# Reshaping an antibody interface against a DUF951 protein

The target is a DUF951 domain-containing protein: MEDKNFGLYDIVEMKKQHPCGTNRWKIVRMGADIRIKCEGCGHSVLLPRREFTRKMKKVLVKHEES

The starting Fv, numbered sequentially along each chain (H: heavy, L: light, target residues unprefixed): VH: QVQLVQSGAEVKKPGSSVKVSCKASGGTDRYIIFSWVRQAPGQGLEWMGWIIPFRGKTNYAQKFQGRVIITADESSNTAYMELNSLKSEDTAVYYCAKFEQLPDSSGYYSEAFVLGIWGQGTMVTVSS VL: DIVLTQTPLSLPVSLGDQASISCRSSQSVKGFFGGDVLHWYLQKPGQSPKLLIYKVSNRASGVPDRFSGSGSGTDFTLKISRVEAEDLGVYFCSQDVNWKAITFGAGTKLELK

Modelled complex:
């Protein structure tokens, strides 16, 4: 299971594309629920962690803290 | 509060073009999405297309493909809709509208993204 | 494209009546996140459309609780428990399942008898 290889501010790809035509989502909140924001249109959604993990395809860009 | 203000009414001849503007003010962000909807006199609403200015991304309704050009100036928060080869059946009020993120009843699950803010409309009359 | 069929097209009422407006979709209006993306707008005479109800049952800001939306699958209903003069106008349902073909119902005119 790869459900723990994502972190705050990572860019992820979801299994389905957003209606705005992009598939890049930034993780902006971590916890029991995961908040993601569409990088193409700013649509922000809060998903239960289990649902997020099921809908996420892969991590595109890992956030590096300076 | 975001407001959408459109350019004034126009009278056009068949075969000409019209370009309607829509300026957003009052706390917009770079993710703004402008949509265009028209309404012929005494008739319903007809979606025409949308633009996401910072991406330059557009989509057009099939009916208007090849006749409509939607553009934007991100720096002025202004969108434009140009309709070419005008016919009398293009006589309508043209609205711009903005997608708005709104809470839904679940609070946590998914938030709505809906055309929640509308401009005042621009009457375009096409007559000989 | 998803076709939205509203009934009735004209709804004559007296003030204080209950009103009920139907919107039926030609196919599912489930959005990516699983909710029905079926919305209601009111256009008062001489005005722009205004969002009334979004995602079936959520009232927009400032909308009185005499307005309620319900439905599932392909059948949706807008109800007004006690019609007031300010409620007169044309009601449109709308769907935005995908943003390549946003569609509206033909409208229901709520008017005095």
């Amino acid at each position: 299971m790869e459900d723990k290889n994502f972190g705050l501010y990572d860019i992820v790809e979801m299994k389905k594309q957003h209606p705005c035509g992009t598939n890049r989502w930034k993780i902006v909140r971590m916890g029991a629920d995961i908040r993601i924001k569409c990088e193409g249109c700013g649509h922000s959604v809060l998903l239960p962690r289990r649902e997020f993990t099921r809908k996420m395809k892969k991590v595109l860009v890992k956030h590096e803290e300076s | 509060q975001v407001q959408l203000v459109q350019s004034g009414a126009e009278v056009k001849k068949p075969g000409s073009s019209v370009k309607v503007s829509c300026k957003a003010s009052g706390g917009t962000d770079r993710y703004i999405i402008f949509s265009w909807v028209r309404q012929a006199p005494g008739q319903g609403l007809e979606w025409m297309g949308w633009i996401i200015p910072f991406r330059g991304k557009t989509n057009y309704a099939q009916k208007f493909q090849g006749r409509v050009i939607i553009t934007a100036d991100e720096s002025s928060n202004t969108a434009y809709m140009e309709l070419n080869s005008l016919k009398s059946e293009d006589t309508a009020v043209y609205y711009c509208a903005k997608f708005e993120q709104l809470p839904d009843s679940s609070g946590y699950y998914s938030e709505a993204f809906v055309l929640g803010i509308w401009g005042q409309g621009t009457m375009v009359t096409v007559s000989s | 494209d998803i076709v939205l069929t509203q009934t009735p097209l004209s709804l004559p009422v007296s003030l204080g009546d209950q009103a009920s407006i139907s919107c039926r979709s030609s196919q599912s209006v489930k959005g990516f996140f699983g909710g029905d993306v079926l919305h209601w707008y009111l256009q008062k005479p001489g005005q722009s459309p205004k969002l009334l109800i979004y995602k079936v049952s959520n009232r927009a800001s400032g909308v009185p609780d005499r307005f309620s939306g319900s439905g599932s699958g392909t059948d949706f209903t807008l109800k007004i428990s006690r019609v007031e003069a300010e409620d007169l106008g044309v009601y449109f349902c709308s769907q935005d399942v995908n943003w390549k073909a946003i569609t509206f119902g033909a409208g229901t005119k709520l008017e005095l008898k």

Every structure and outcome here is a computer prediction, not a laboratory measurement.

## The loops around C20 and K16

The first mutant is H:Y31->G/H:R55->Q. In the starting template, the tyrosine lies against K37, C41 and G42, while the arginine hydrogen-bonds to the C20 and G40 backbones. The pair is expected to weaken the complex. Glycine only grazes C41 and glutamine loses the arginine's bonds, which probably outweighs a new bond from H:K57 to C20.

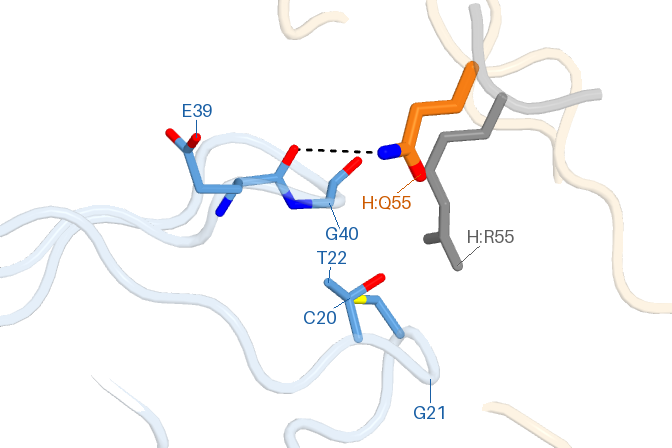
H:R55->Q near C20 and G40, with the old side chain gray, the new one orange and target residues blue. Throughout, dashed lines are the polar contacts of just the one model drawn; some don't hold up in repeat predictions, and the text doesn't count them.

H:P103->Y/L:F32->Y replaces a proline with no lasting contact and a phenylalanine touching K16. Versus the template, it is predicted to bind better, and it becomes the new template. L:Y32 hydrogen-bonds to the K16 backbone and spreads across Q17, H18, P19 and W25, while H:Y103 brushes R35 and S44. Either tyrosine could be helping.

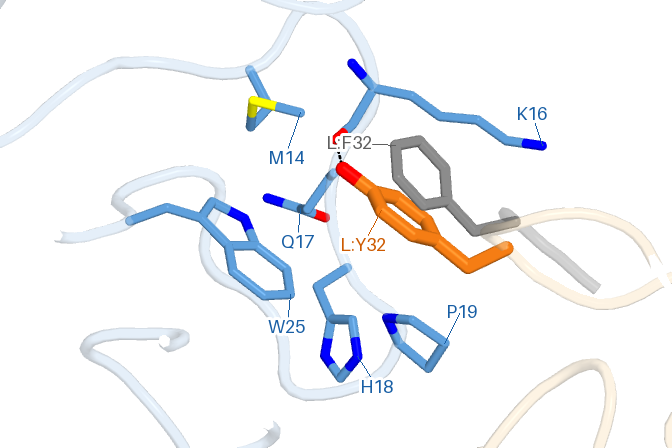
L:F32->Y beside K16, P19 and W25.

## Aromatic rings near D33 and H43

In H:Y108->K/H:S110->D/H:F113->Y, the outgoing tyrosine bonds to D33, the serine has no steady partner, and the phenylalanine rests on C41 and H43. This mutant is modelled to outperform the template and replaces it. H:Y113 adds a hydrogen bond to the C41 backbone, a plausible source of the gain, since H:K108 only skims L46 and H:D110 stays unengaged.

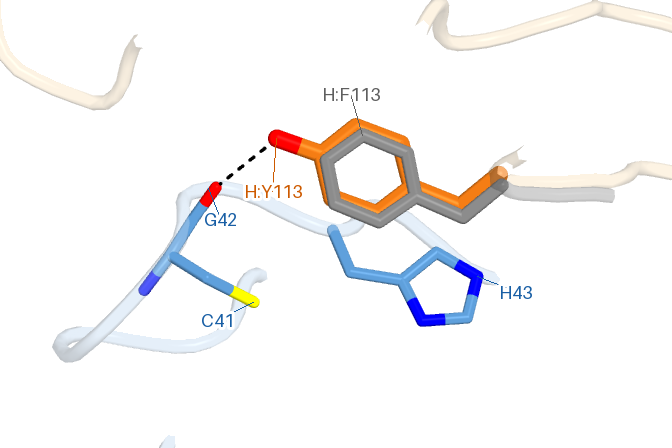
H:F113->Y beside C41, G42 and H43.

H:K57->G/H:Y109->H/L:W99->V changes a lysine grazing C20, a tyrosine spanning D33 and L46 to P48, and a tryptophan covering H18 to C20 and C41. Predicted affinity is severely compromised. No reliable pose emerges, so new contacts cannot explain the result, though losing large rings is a reasonable suspect.

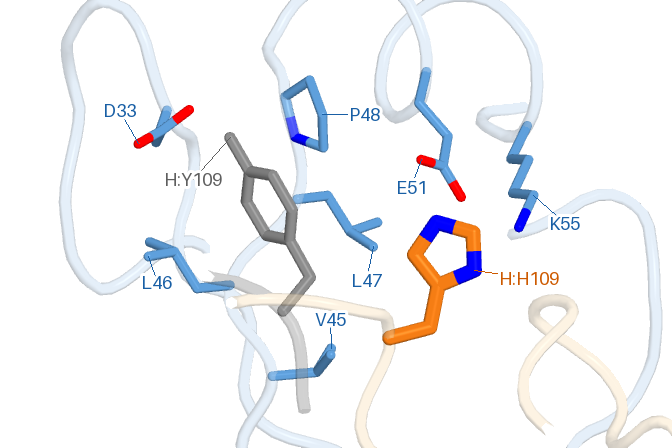
H:Y109->H, overlaid on the template's pose, near D33, L46 and P48.

Next is L:F33->E/L:N98->H. The phenylalanine nestles among W25, H43, V45 and L47, and the asparagine just reaches P19. These mutations are expected to weaken the complex greatly. Glutamate bonds to H43 and keeps V45 but leaves W25 and L47, while histidine finds no partner. A charge probably suits this greasy patch poorly.

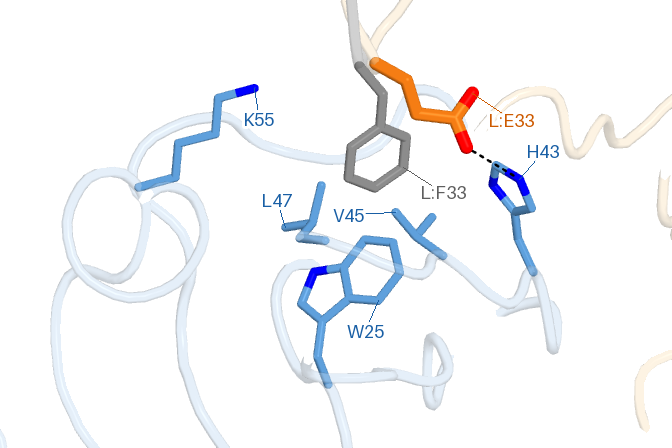
L:F33->E among W25, H43, V45 and L47.

H:Y109->E/L:Y32->F swaps out tyrosines bonded to D33 and the K16 backbone, respectively. Compared with the template, predicted binding is worse. H:E109 makes no steady contact, and L:F32 still covers K16 to P19 but lacks the bonding hydroxyl. Either loss may matter.

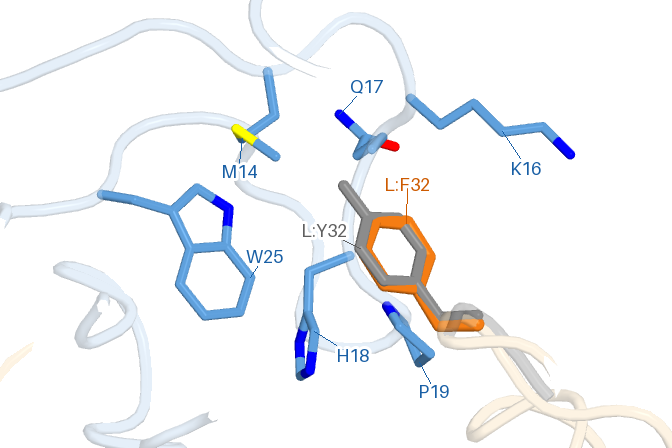
L:Y32->F alongside K16 to P19.

## The S44 strand and nearby loops

H:Q101->E/H:Y103->M alters a glutamine bonded to the S44 backbone and a tyrosine leaning on R35. The template is computed to remain by far the better binder. Glutamate keeps the S44 bond, but methionine leaves R35 and H:Y109 loses D33. Those losses, or the added charge, may be responsible.

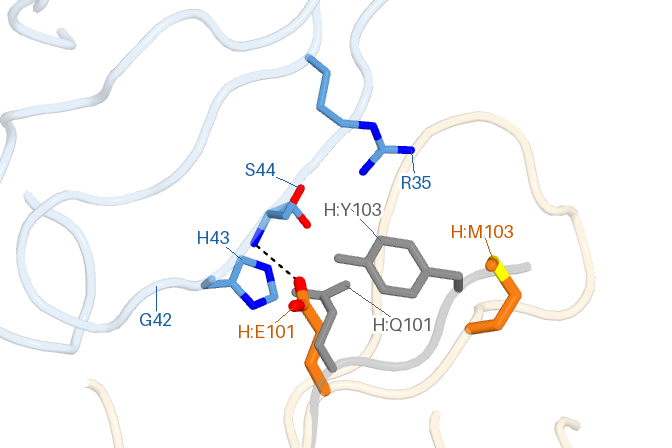
H:Q101->E/H:Y103->M near R35 and S44.

With L:Y32->W/L:W99->L, the rings being replaced both touch H18 and P19. Modelled affinity drops sharply. L:W32 makes broad contact and bonds to the Q17 backbone, but L:L99 disengages and H:Y109 loses D33 and L46. A larger ring at L:32 apparently cannot compensate, even with a new salt bridge from H:D110 to R35.

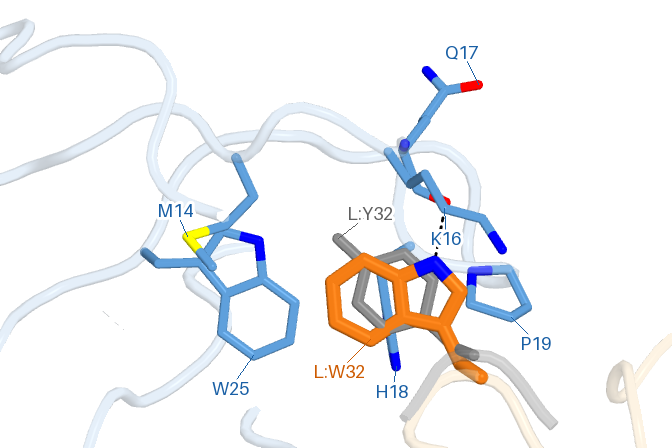
L:Y32->W near M14, Q17 and W25.

H:R55->H/H:Y113->N replaces side chains that bond to the target backbone, the arginine at C20 and G40 and the tyrosine at C41. A much weaker complex is expected. Histidine bonds to the E39 and G40 backbones and asparagine to H43, but the C20 and C41 links vanish. Hydrogen bonds here seem not to be interchangeable.

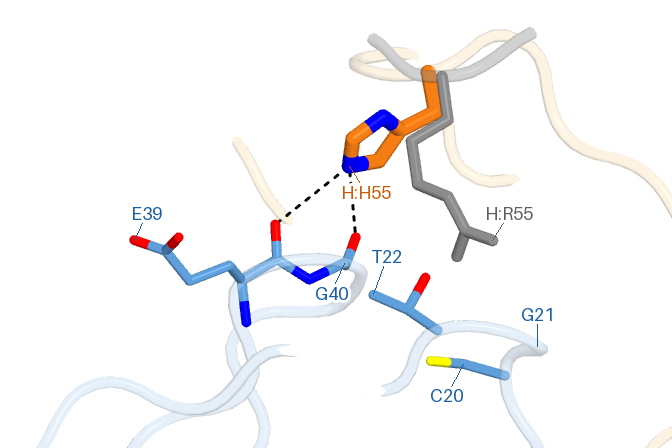
H:R55->H near C20, E39 and G40.

H:Q101->R/L:F33->L changes the glutamine on S44 and the ring in the W25 patch. Against the template, it is predicted to bind far worse. Arginine bonds to the C41 backbone instead of S44, and leucine holds only V45 and L47. The first may be too long for its site and the second too small.

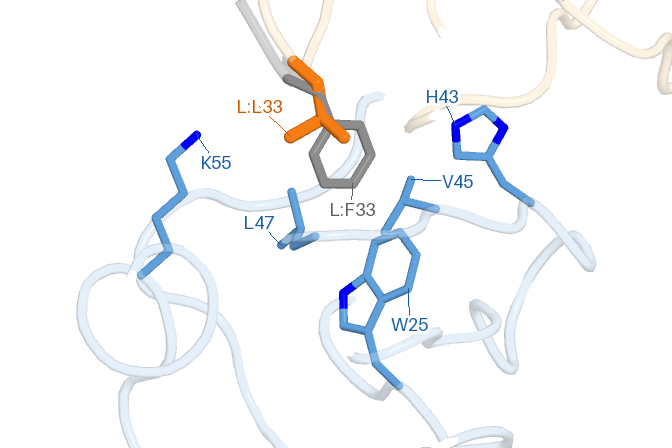
L:F33->L among W25, H43, V45 and L47.

H:Q101->N/H:L115->I shortens the same S44-bound glutamine and swaps a leucine with no stable target contact. The mutant is modelled to outperform the template and takes its place. Asparagine bonds to the backbone of G42 as well as S44, while isoleucine remains uninvolved. The shorter amide probably fits better, although an indirect effect of H:I115 is possible.

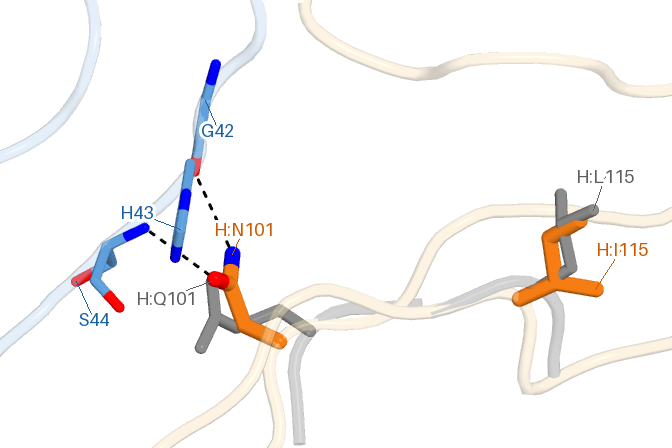
H:Q101->N/H:L115->I with G42, H43 and S44.

## The surface around R35 and C41

H:Y103->P/H:Y113->F restores the starting residues where one tyrosine touches R35 and S44 and the other bonds to C41. Predicted affinity is reduced. Proline loses contact, and phenylalanine stays against C41 and H43 without the hydrogen bond. This suggests that at least one of these tyrosines earns its place.

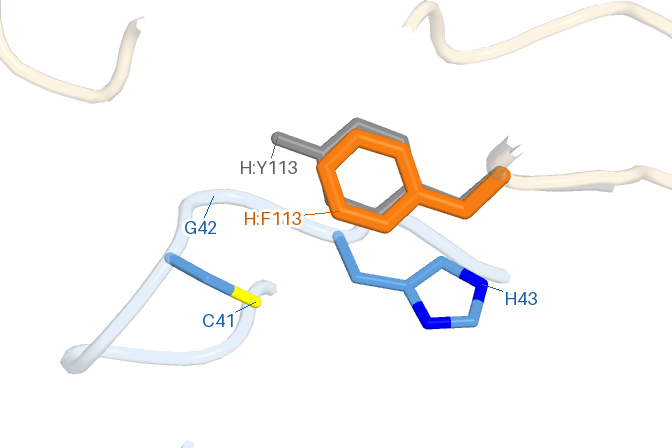
H:Y113->F beside C41, G42 and H43.

H:W50->F/H:N101->G/L:F33->M replaces a tryptophan skimming P19 and C20, the asparagine bonded to G42 and S44, and the ring by W25. The combination is expected to weaken the complex substantially. H:F50 has no steady contact, glycine loses the backbone bonds, and methionine misses W25 and H43, as leucine did. These losses probably add up.

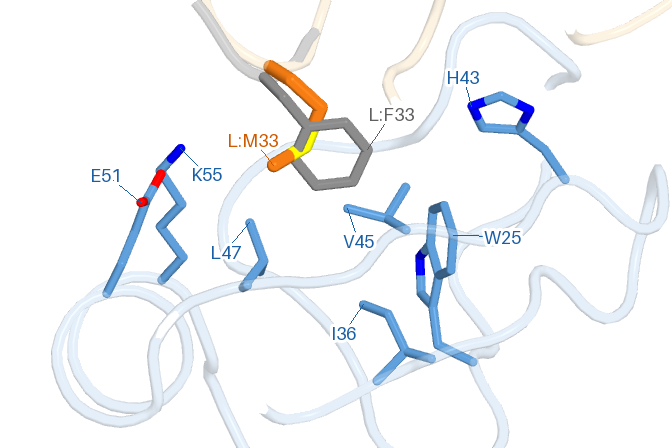
L:F33->M near W25, H43, V45 and L47.

In H:F54->I/H:E111->Q/H:Y113->N, the old residues cover G40, form a salt bridge with R35 and bond to C41, respectively. Versus the template, computed binding is far worse. Isoleucine scarcely reaches G40, glutamine keeps a bond to the L46 backbone but loses the salt bridge, and asparagine touches only H43. Both charge pairing and aromatic surface may count.

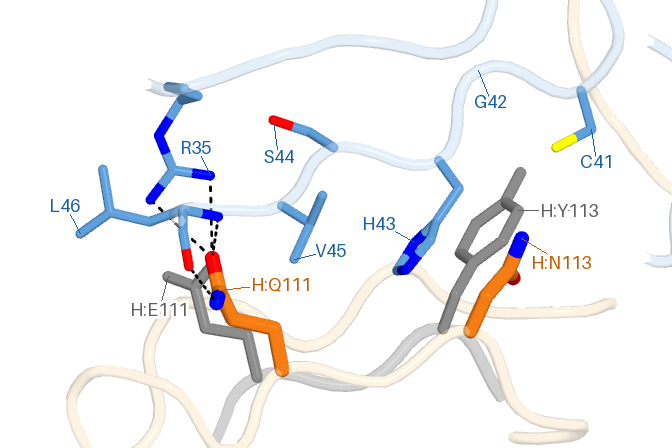
H:E111->Q/H:Y113->N near R35, C41, H43 and L46.

H:I33->V/H:Y113->W changes an isoleucine grazing C41 and the tyrosine bonded to that residue's backbone. The template is predicted to stay much the better binder. Valine settles against C41, and tryptophan covers C41 to H43 without the hydrogen bond. The missing hydroxyl and extra bulk may contribute, but the contacts hardly explain so large a drop.

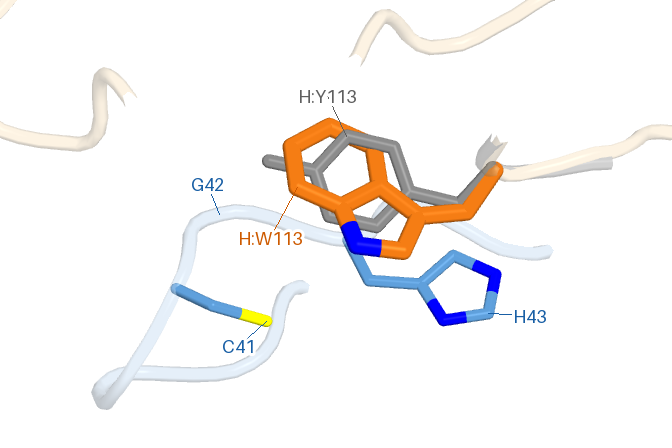
H:Y113->W beside C41, G42 and H43.

## The whole interface

The best design carries H:Q101->N/H:P103->Y/H:Y108->K/H:S110->D/H:F113->Y/H:L115->I/L:F32->Y and is predicted to bind far better than the starting Fv.

Its sequence is: VH: QVQLVQSGAEVKKPGSSVKVSCKASGGTDRYIIFSWVRQAPGQGLEWMGWIIPFRGKTNYAQKFQGRVIITADESSNTAYMELNSLKSEDTAVYYCAKFENLYDSSGKYDEAYVIGIWGQGTMVTVSS VL: DIVLTQTPLSLPVSLGDQASISCRSSQSVKGYFGGDVLHWYLQKPGQSPKLLIYKVSNRASGVPDRFSGSGSGTDFTLKISRVEAEDLGVYFCSQDVNWKAITFGAGTKLELK

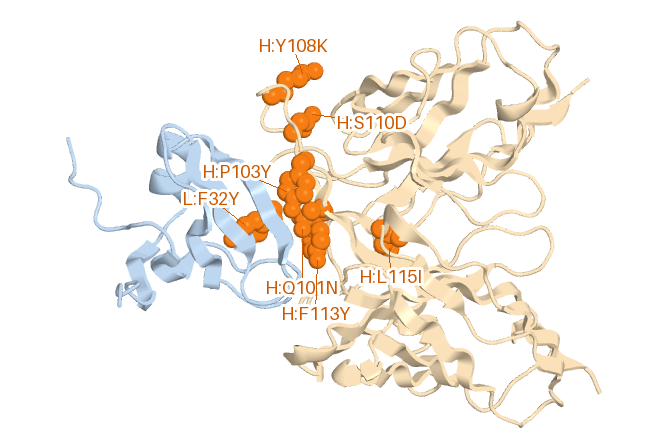
The final complex, with the target pale blue, the binder pale orange and side chains that differ from the start as orange spheres.

The predictions favor side chains that hydrogen-bond to this target's backbone: arginine at H:55 for C20 and G40, asparagine at H:101 for G42 and S44, and tyrosines at H:113 and L:32 for C41 and K16. They also favor broad aromatic cover, with L:F33 in the W25 patch, L:W99 over H18 to C20, H:Y31 and H:F54 around the G40 loop, and H:Y109 across D33 and P48. R35 is met by the negative charge of H:E111 and the ring of H:Y103.

Because the mutations come in groups, each preference is an inference. Still, the predictions argue against trading these rings for small, aliphatic or charged residues, putting a charge at H:101, neutralizing H:E111, or replacing H:Y113 even with another aromatic.